A minibinder against the Clp protease proteolytic subunit

The surface we are looking at is a set of strands bearing aromatic and aliphatic side chains, bordered by a helical stretch and several loops that mix nonpolar and charged residues. It belongs to the proteolytic subunit of the ATP-dependent Clp protease from flowering plants (Mesangiospermae), and a helical minibinder of 92 residues lies across it. All the structures and binding effects here are computed predictions, and none has been measured.

The target sequence is: MPIGVPKVPFRSPGEEDAYWVDIYNRLYRERLLFLGQPVASEISNQLIGLMVYLSIEDDTKDLYLFMNSPGGWVLPGIAIYDTMQFVRPDVHTICMGLAASMGSFILAGGEITKRLAFPHARVMIHQPASSFYEAQTGEFVLEAEELLKLRETITRVYVQKTGKPFWVVSEDLERDVFMSATEAQAYGIVDLVAVE

The starting binder is: QKFDFNFKLKGPDSEMNKFFDEIDKSKKFKKFMESASPEEKLEFFMIMIGAAFMEINTAAEEGLISDEELKENYEQLDEQLDEFLEVYDESR

Binder helix 3 lies over the strands, helix 4 meets the target's helical stretch, and helix 1 reaches the loops around target Phe118. Each mutant is made from the best design so far, which we call the reference, and is compared with it.

We begin on binder helix 3, with Ile49 to Tyr and Met54 to Leu. Ile49 only grazes target Leu27 and Leu32, whereas Met54 nestles among target Phe34, Phe66, Met67, Asn68 and Met96. The bottom line on this pair is far poorer predicted binding. No reliable bound arrangement emerges. Branched leucine may fit the pocket badly, or tyrosine may crowd its neighbours, and we cannot separate the two.

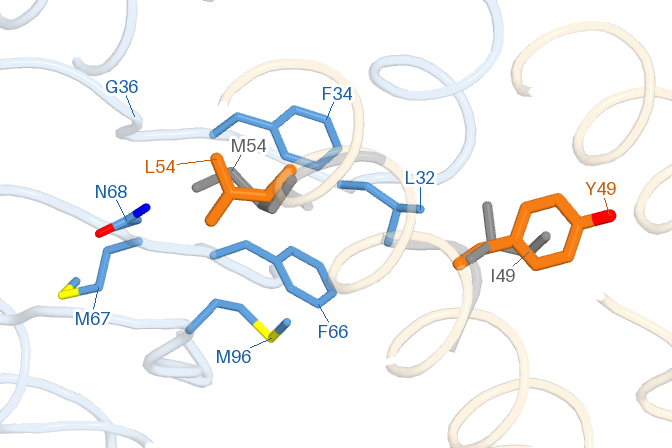
Met54 to Leu and Ile49 to Tyr near target Leu32, Phe34 and Phe66, with old side chains gray, new ones orange and target residues blue. In every panel, a dashed line is a polar contact in that particular model; a bond that most other predictions lack is treated as absent in the text.

Next come Glu15 to Gln on helix 1 and Leu81 to Glu on helix 4. Glu15 hydrogen-bonds to target His120, and Leu81 rests against target Arg26. This binder is predicted to be much looser than the reference. Gln15 has no steady partner, and Glu81 sits beside target Glu30. The lost hydrogen bond and the repulsion between carboxylates could both contribute.

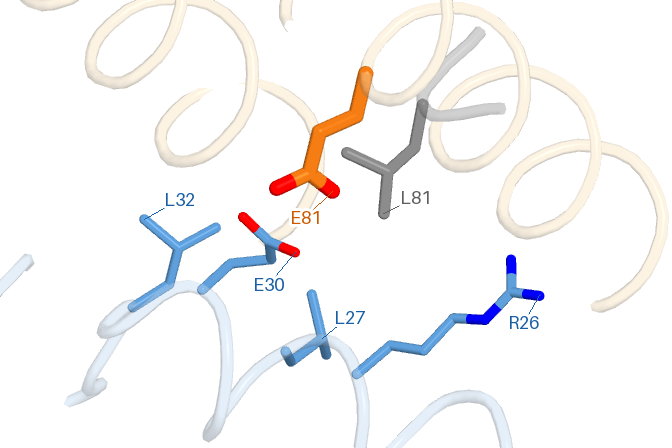
Leu81 to Glu, with target Arg26, Leu27, Glu30 and Leu32.

Now take Tyr74 to Lys on helix 4, where the tyrosine lies against target Tyr19, Trp20 and Ile23. The variant shows far poorer predicted binding. It cannot be placed with confidence, plausibly because this nonpolar patch offers nothing to compensate a buried charge.

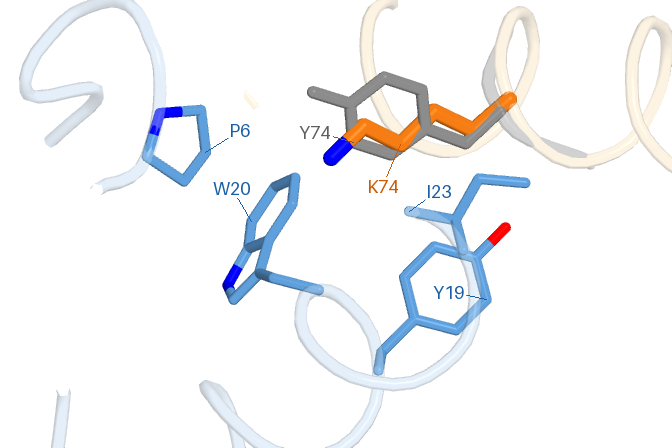
Tyr74 to Lys, with target Tyr19, Trp20 and Ile23.

Back on helix 3, Ala51 to Leu enlarges a side chain that touches target Met96 and Phe118. The predicted result is much weaker binding. There is no dependable complex to inspect, but the likely explanation is that a methyl group already fills the available space.

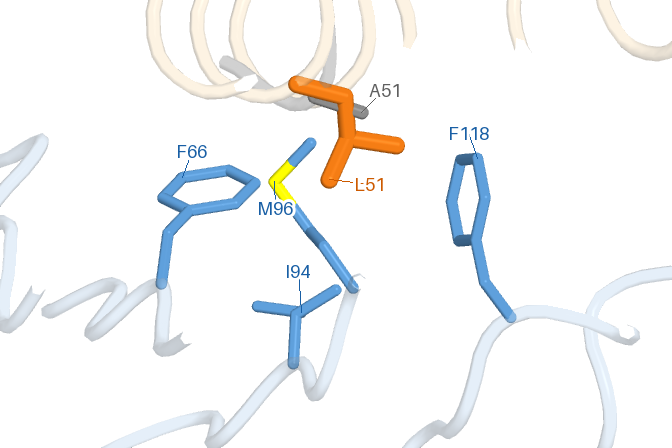
Ala51 to Leu, with target Phe66, Ile94, Met96 and Phe118.

Consider Asn57 to Tyr on helix 3 together with Leu85 to Phe on helix 4. Asn57 hydrogen-bonds to target Tyr24, while Leu85 just brushes target Arg26 and Glu30. Binding is expected to be about level with the reference, so neither change is kept. Tyr57 now meets target Pro6 and Gly36, and Phe85 meets target Glu30. The new packing may simply offset the hydrogen bond and other contacts that are lost.

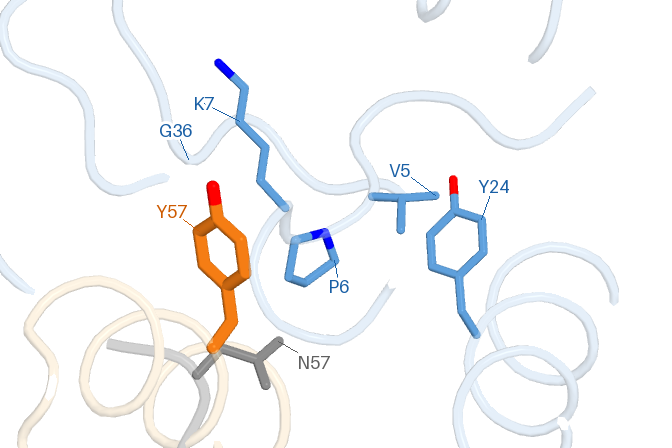
Asn57 to Tyr, with target Pro6, Tyr24 and Gly36.

Leu70 to Trp alters a helix 4 residue that leans on target Trp20. This variant shows essentially unchanged predicted binding and is set aside. The tryptophan reaches both Trp20 and Ile23 of the target, but binder Tyr74 loses touch with target Tyr19 and Trp20. The two large rings may be competing for one patch.

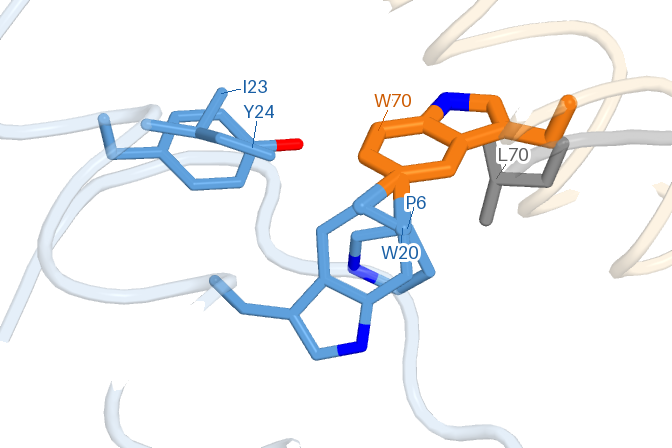
Leu70 to Trp, with target Trp20, Ile23 and Tyr24.

Another mutant combines Met54 to Glu, in the pocket by target Phe34 and Phe66, with Tyr74 to Asn, against target Tyr19, Trp20 and Ile23. The bottom line is far poorer predicted binding. No trustworthy placement is found. Both changes put polar groups on largely nonpolar surfaces, so either could be responsible.

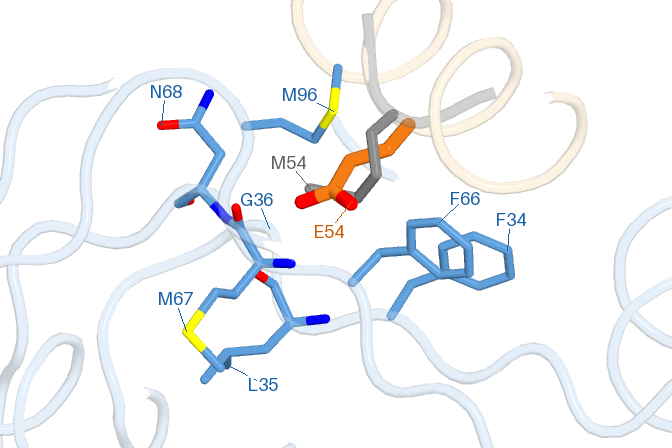
Met54 to Glu, with target Phe34, Phe66, Asn68 and Met96.

Ala51 to Asn returns us to the methyl group facing target Met96 and Phe118. The binder is predicted to be far looser than the reference, and its position on the target is uncertain. Since nonpolar leucine and polar asparagine fare alike here, size is probably their shared problem.

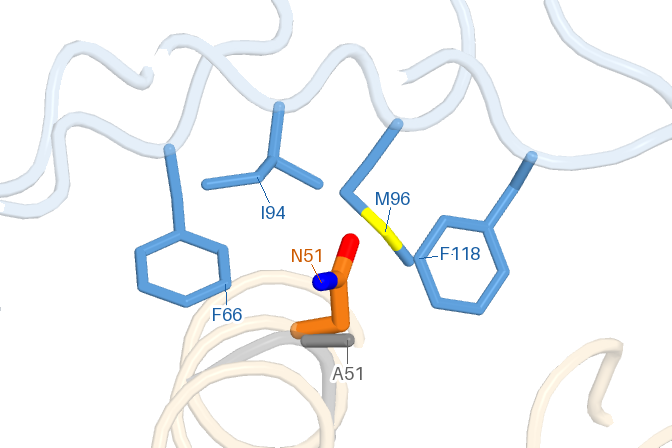
Ala51 to Asn, with target Phe66, Ile94, Met96 and Phe118.

Now Glu22 to Lys on helix 1 arrives with Met54 to Phe. Glu22 has no steady target contact, and Met54 occupies the pocket formed by target Phe34, Phe66 and their neighbours. The variant shows better predicted binding, and both changes pass into the new reference. Phe54 keeps the methionine's partners and adds target Gly36, while binder Lys22 and Ile23 both reach target Glu196. An aromatic ring plausibly suits a pocket lined with phenylalanines, and lysine should suit an acidic neighbour, but we cannot divide the credit.

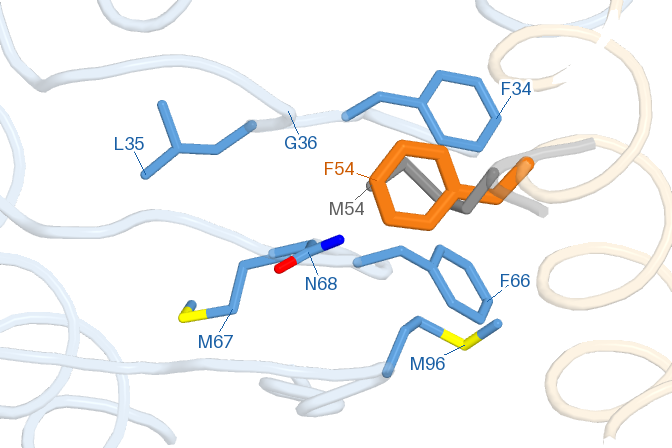
Met54 to Phe, with target Phe34, Gly36, Phe66 and Met96.

On that background come Glu15 to His and, on helix 4, Lys71 to Tyr. In this reference Glu15 only skims target His120, and Lys71 lies along target Tyr19. The upshot is little difference in predicted binding, and the reference stays. His15 finds no lasting partner, while Tyr71 still touches target Tyr19. The ring may be standing in for the lysine's hydrocarbon stem.

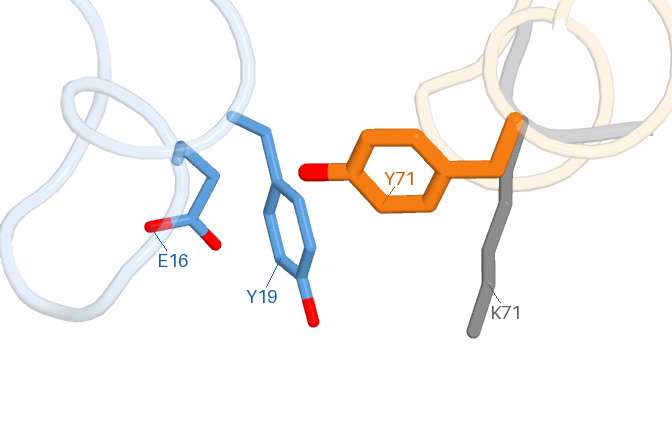
Lys71 to Tyr, with target Glu16 and Tyr19.

Met16 to Ile changes a helix 1 residue that spans target Met96 and Phe118. We get a binder predicted to be much looser than the reference. Isoleucine retains target Phe118 but loses Met96, and contacts gained along binder helix 3 do not make up the difference. Methionine's longer, flexible chain probably reaches where a branched one cannot.

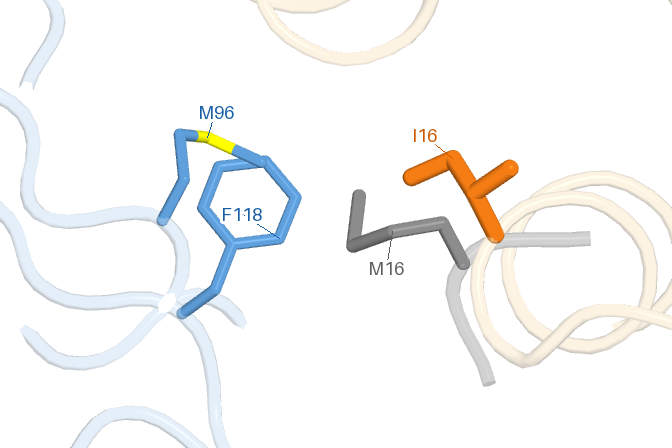
Met16 to Ile, with target Met96 and Phe118.

Gly50 to Asn adds a side chain where helix 3 lightly touches target Leu32, Phe34 and Phe66. The variant shows far weaker computed binding, with no convincing complex. Glycine probably lets the helix lie close to the strands, so sparse contact need not mean spare room.

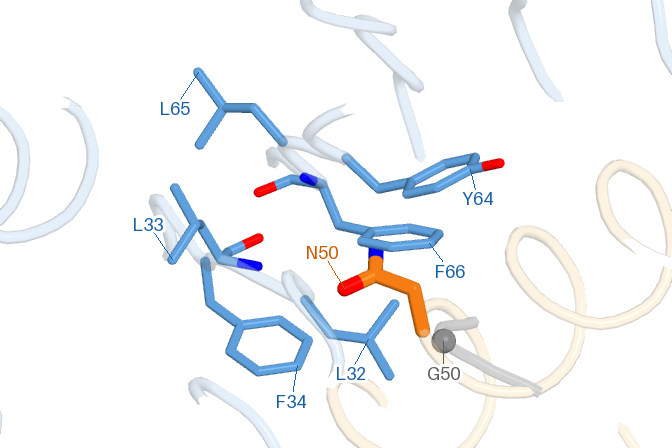
Gly50 to Asn, with target Leu32, Phe34, Tyr64 and Phe66.

Next, Glu15 to Gln is paired with Lys71 to Val, replacing the residues that skim target His120 and lie on target Tyr19. The bottom line is much poorer predicted binding. Gln15 still skims its partner, but Val71 has no steady contact. The whole binder shifts, and its Met16 and Phe19 come away from target Phe118. Valine may lack the reach of lysine or tyrosine, although Gln15 has now appeared in two unfavorable pairs and may share the blame.

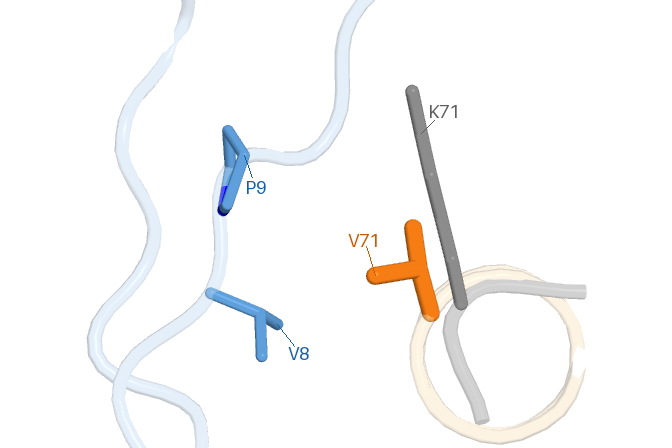
Lys71 to Val, with target Val8 and Pro9.

Asp78 to Glu lengthens a helix 4 residue that forms a salt bridge with target Arg26. Binding is predicted to be on par with the reference, which keeps its aspartate. The bridge survives, and binder Asn57 picks up target Pro6. The flexible arginine can presumably accommodate either acid.

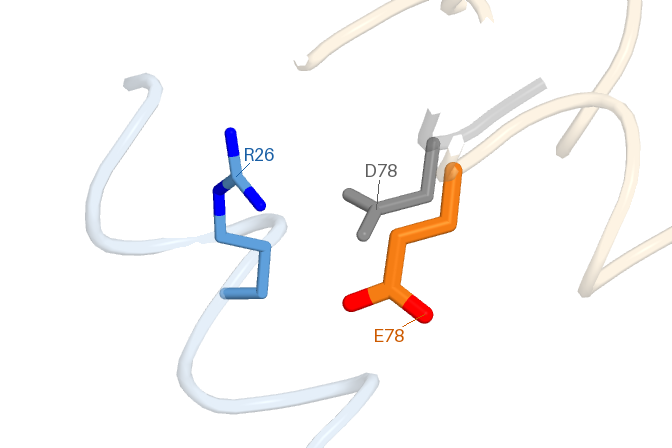
Asp78 to Glu, with target Arg26.

Phe54 to His comes with Asp82 to Met on helix 4. Phe54 fills the pocket around target Phe34 and Phe66, and Asp82 also pairs with target Arg26. This variant shows far poorer predicted binding. It has no reliable placement, and the cause could be the smaller, more polar ring, the removal of a salt bridge, or both.

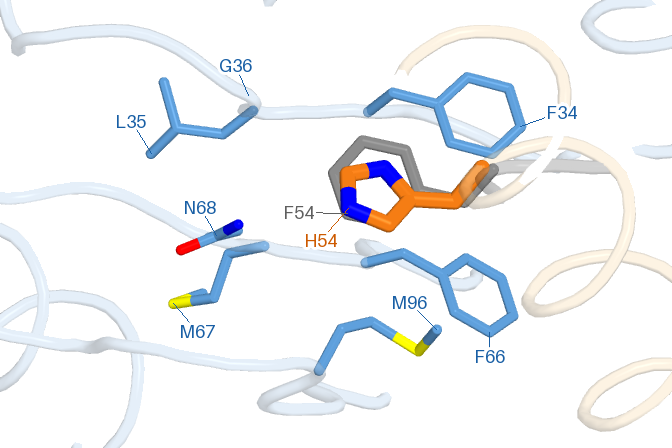
Phe54 to His, with target Phe34, Phe66, Asn68 and Met96.

Within helix 3, Ile47 to Glu accompanies Phe54 to Tyr. Ile47 contacts target Tyr64, Ile94 and Phe118, and Phe54 sits in the same aromatic pocket. The prediction comes down to much weaker binding, without a well-defined complex. Burying a carboxylate is probably costly, and the added hydroxyl may be too, but this pair cannot tell us how tyrosine would do alone.

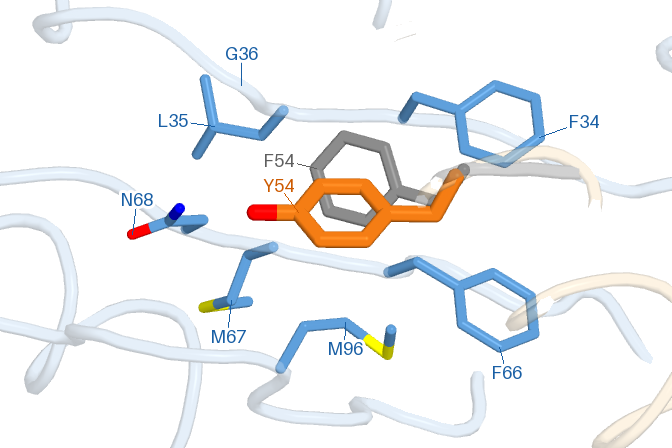
Phe54 to Tyr, with target Phe34, Gly36, Phe66 and Met96.

Tyr74 to Val shrinks a residue whose only steady partner in the current reference is target Ile23. The binder is predicted to be tighter than the reference and takes its place. Valine touches target Phe10, Trp20 and Ile23. Binder Asn57 gains contact with target Pro9 and a hydrogen bond to the backbone of target Phe10, and binder Glu15 regains its bond to target His120. A compact side chain seems to let the target's loop settle in, while preserving the nonpolar character that lysine and asparagine lack.

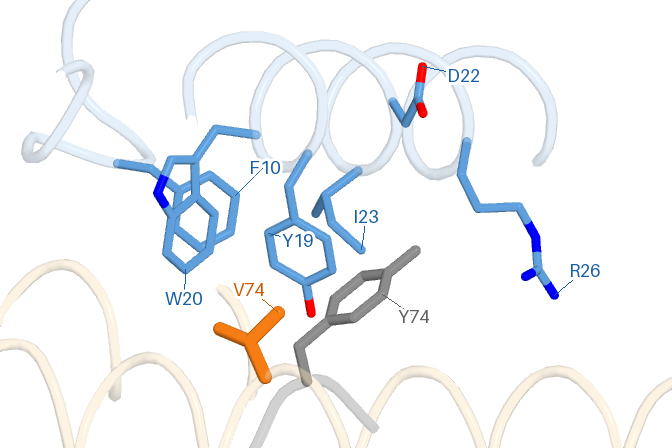
Tyr74 to Val, with target Phe10, Trp20 and Ile23.

On the binder's helix 1, Ile23 to Phe replaces a residue resting against target Glu196. The variant shows far poorer predicted binding and is dropped. Phe23 merely grazes target Val195, and binder Asn57 loses its hold on target Pro9 and Phe10. The ring may disturb how the helices sit together, though the contacts do not explain that distant effect.

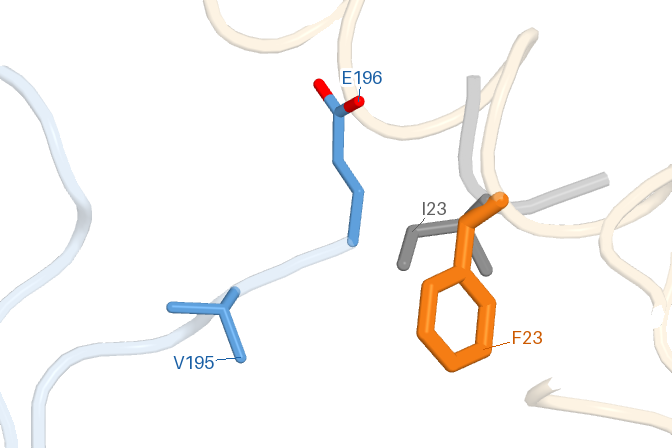
Binder Ile23 to Phe, with target Val195 and Glu196.

The best design overall therefore carries Glu22 to Lys, Met54 to Phe and Tyr74 to Val. It is predicted to bind far better than the starting binder, and its interface is modelled with confidence.

Its sequence is: QKFDFNFKLKGPDSEMNKFFDKIDKSKKFKKFMESASPEEKLEFFMIMIGAAFFEINTAAEEGLISDEELKENVEQLDEQLDEFLEVYDESR

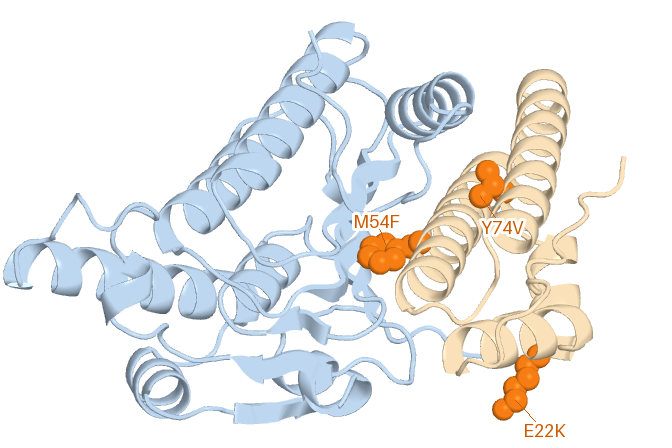
The final complex, with the target pale blue, the binder pale orange, and binder Lys22, Phe54 and Val74 as orange spheres.

So what does this target want? Along binder helix 3, the predictions favor a close nonpolar fit: Phe54 in the aromatic pocket, Met46 and Ile47 on the strands, and very small residues at 50 and 51. On helix 4 they favor a compact hydrophobic residue at 74, with acids at 78 and 82 facing target Arg26. Binder Lys71 pairs with target Glu16 in the final model, and binder Asn57 holds the backbone of the target's loop. On helix 1 they favor flexible Met16 and aromatic Phe19 against target Phe118, with Lys22 and Ile23 beside target Glu196, remembering that Lys22 and Phe54 earn their place only as a pair.

The predictions argue against added bulk at binder positions 50 and 51, isoleucine at 16, phenylalanine at 23 and lysine at 74. Less certainly, because those changes come in pairs, they also discourage polar groups at 47 and 54 and an acid at 81 beside target Glu30.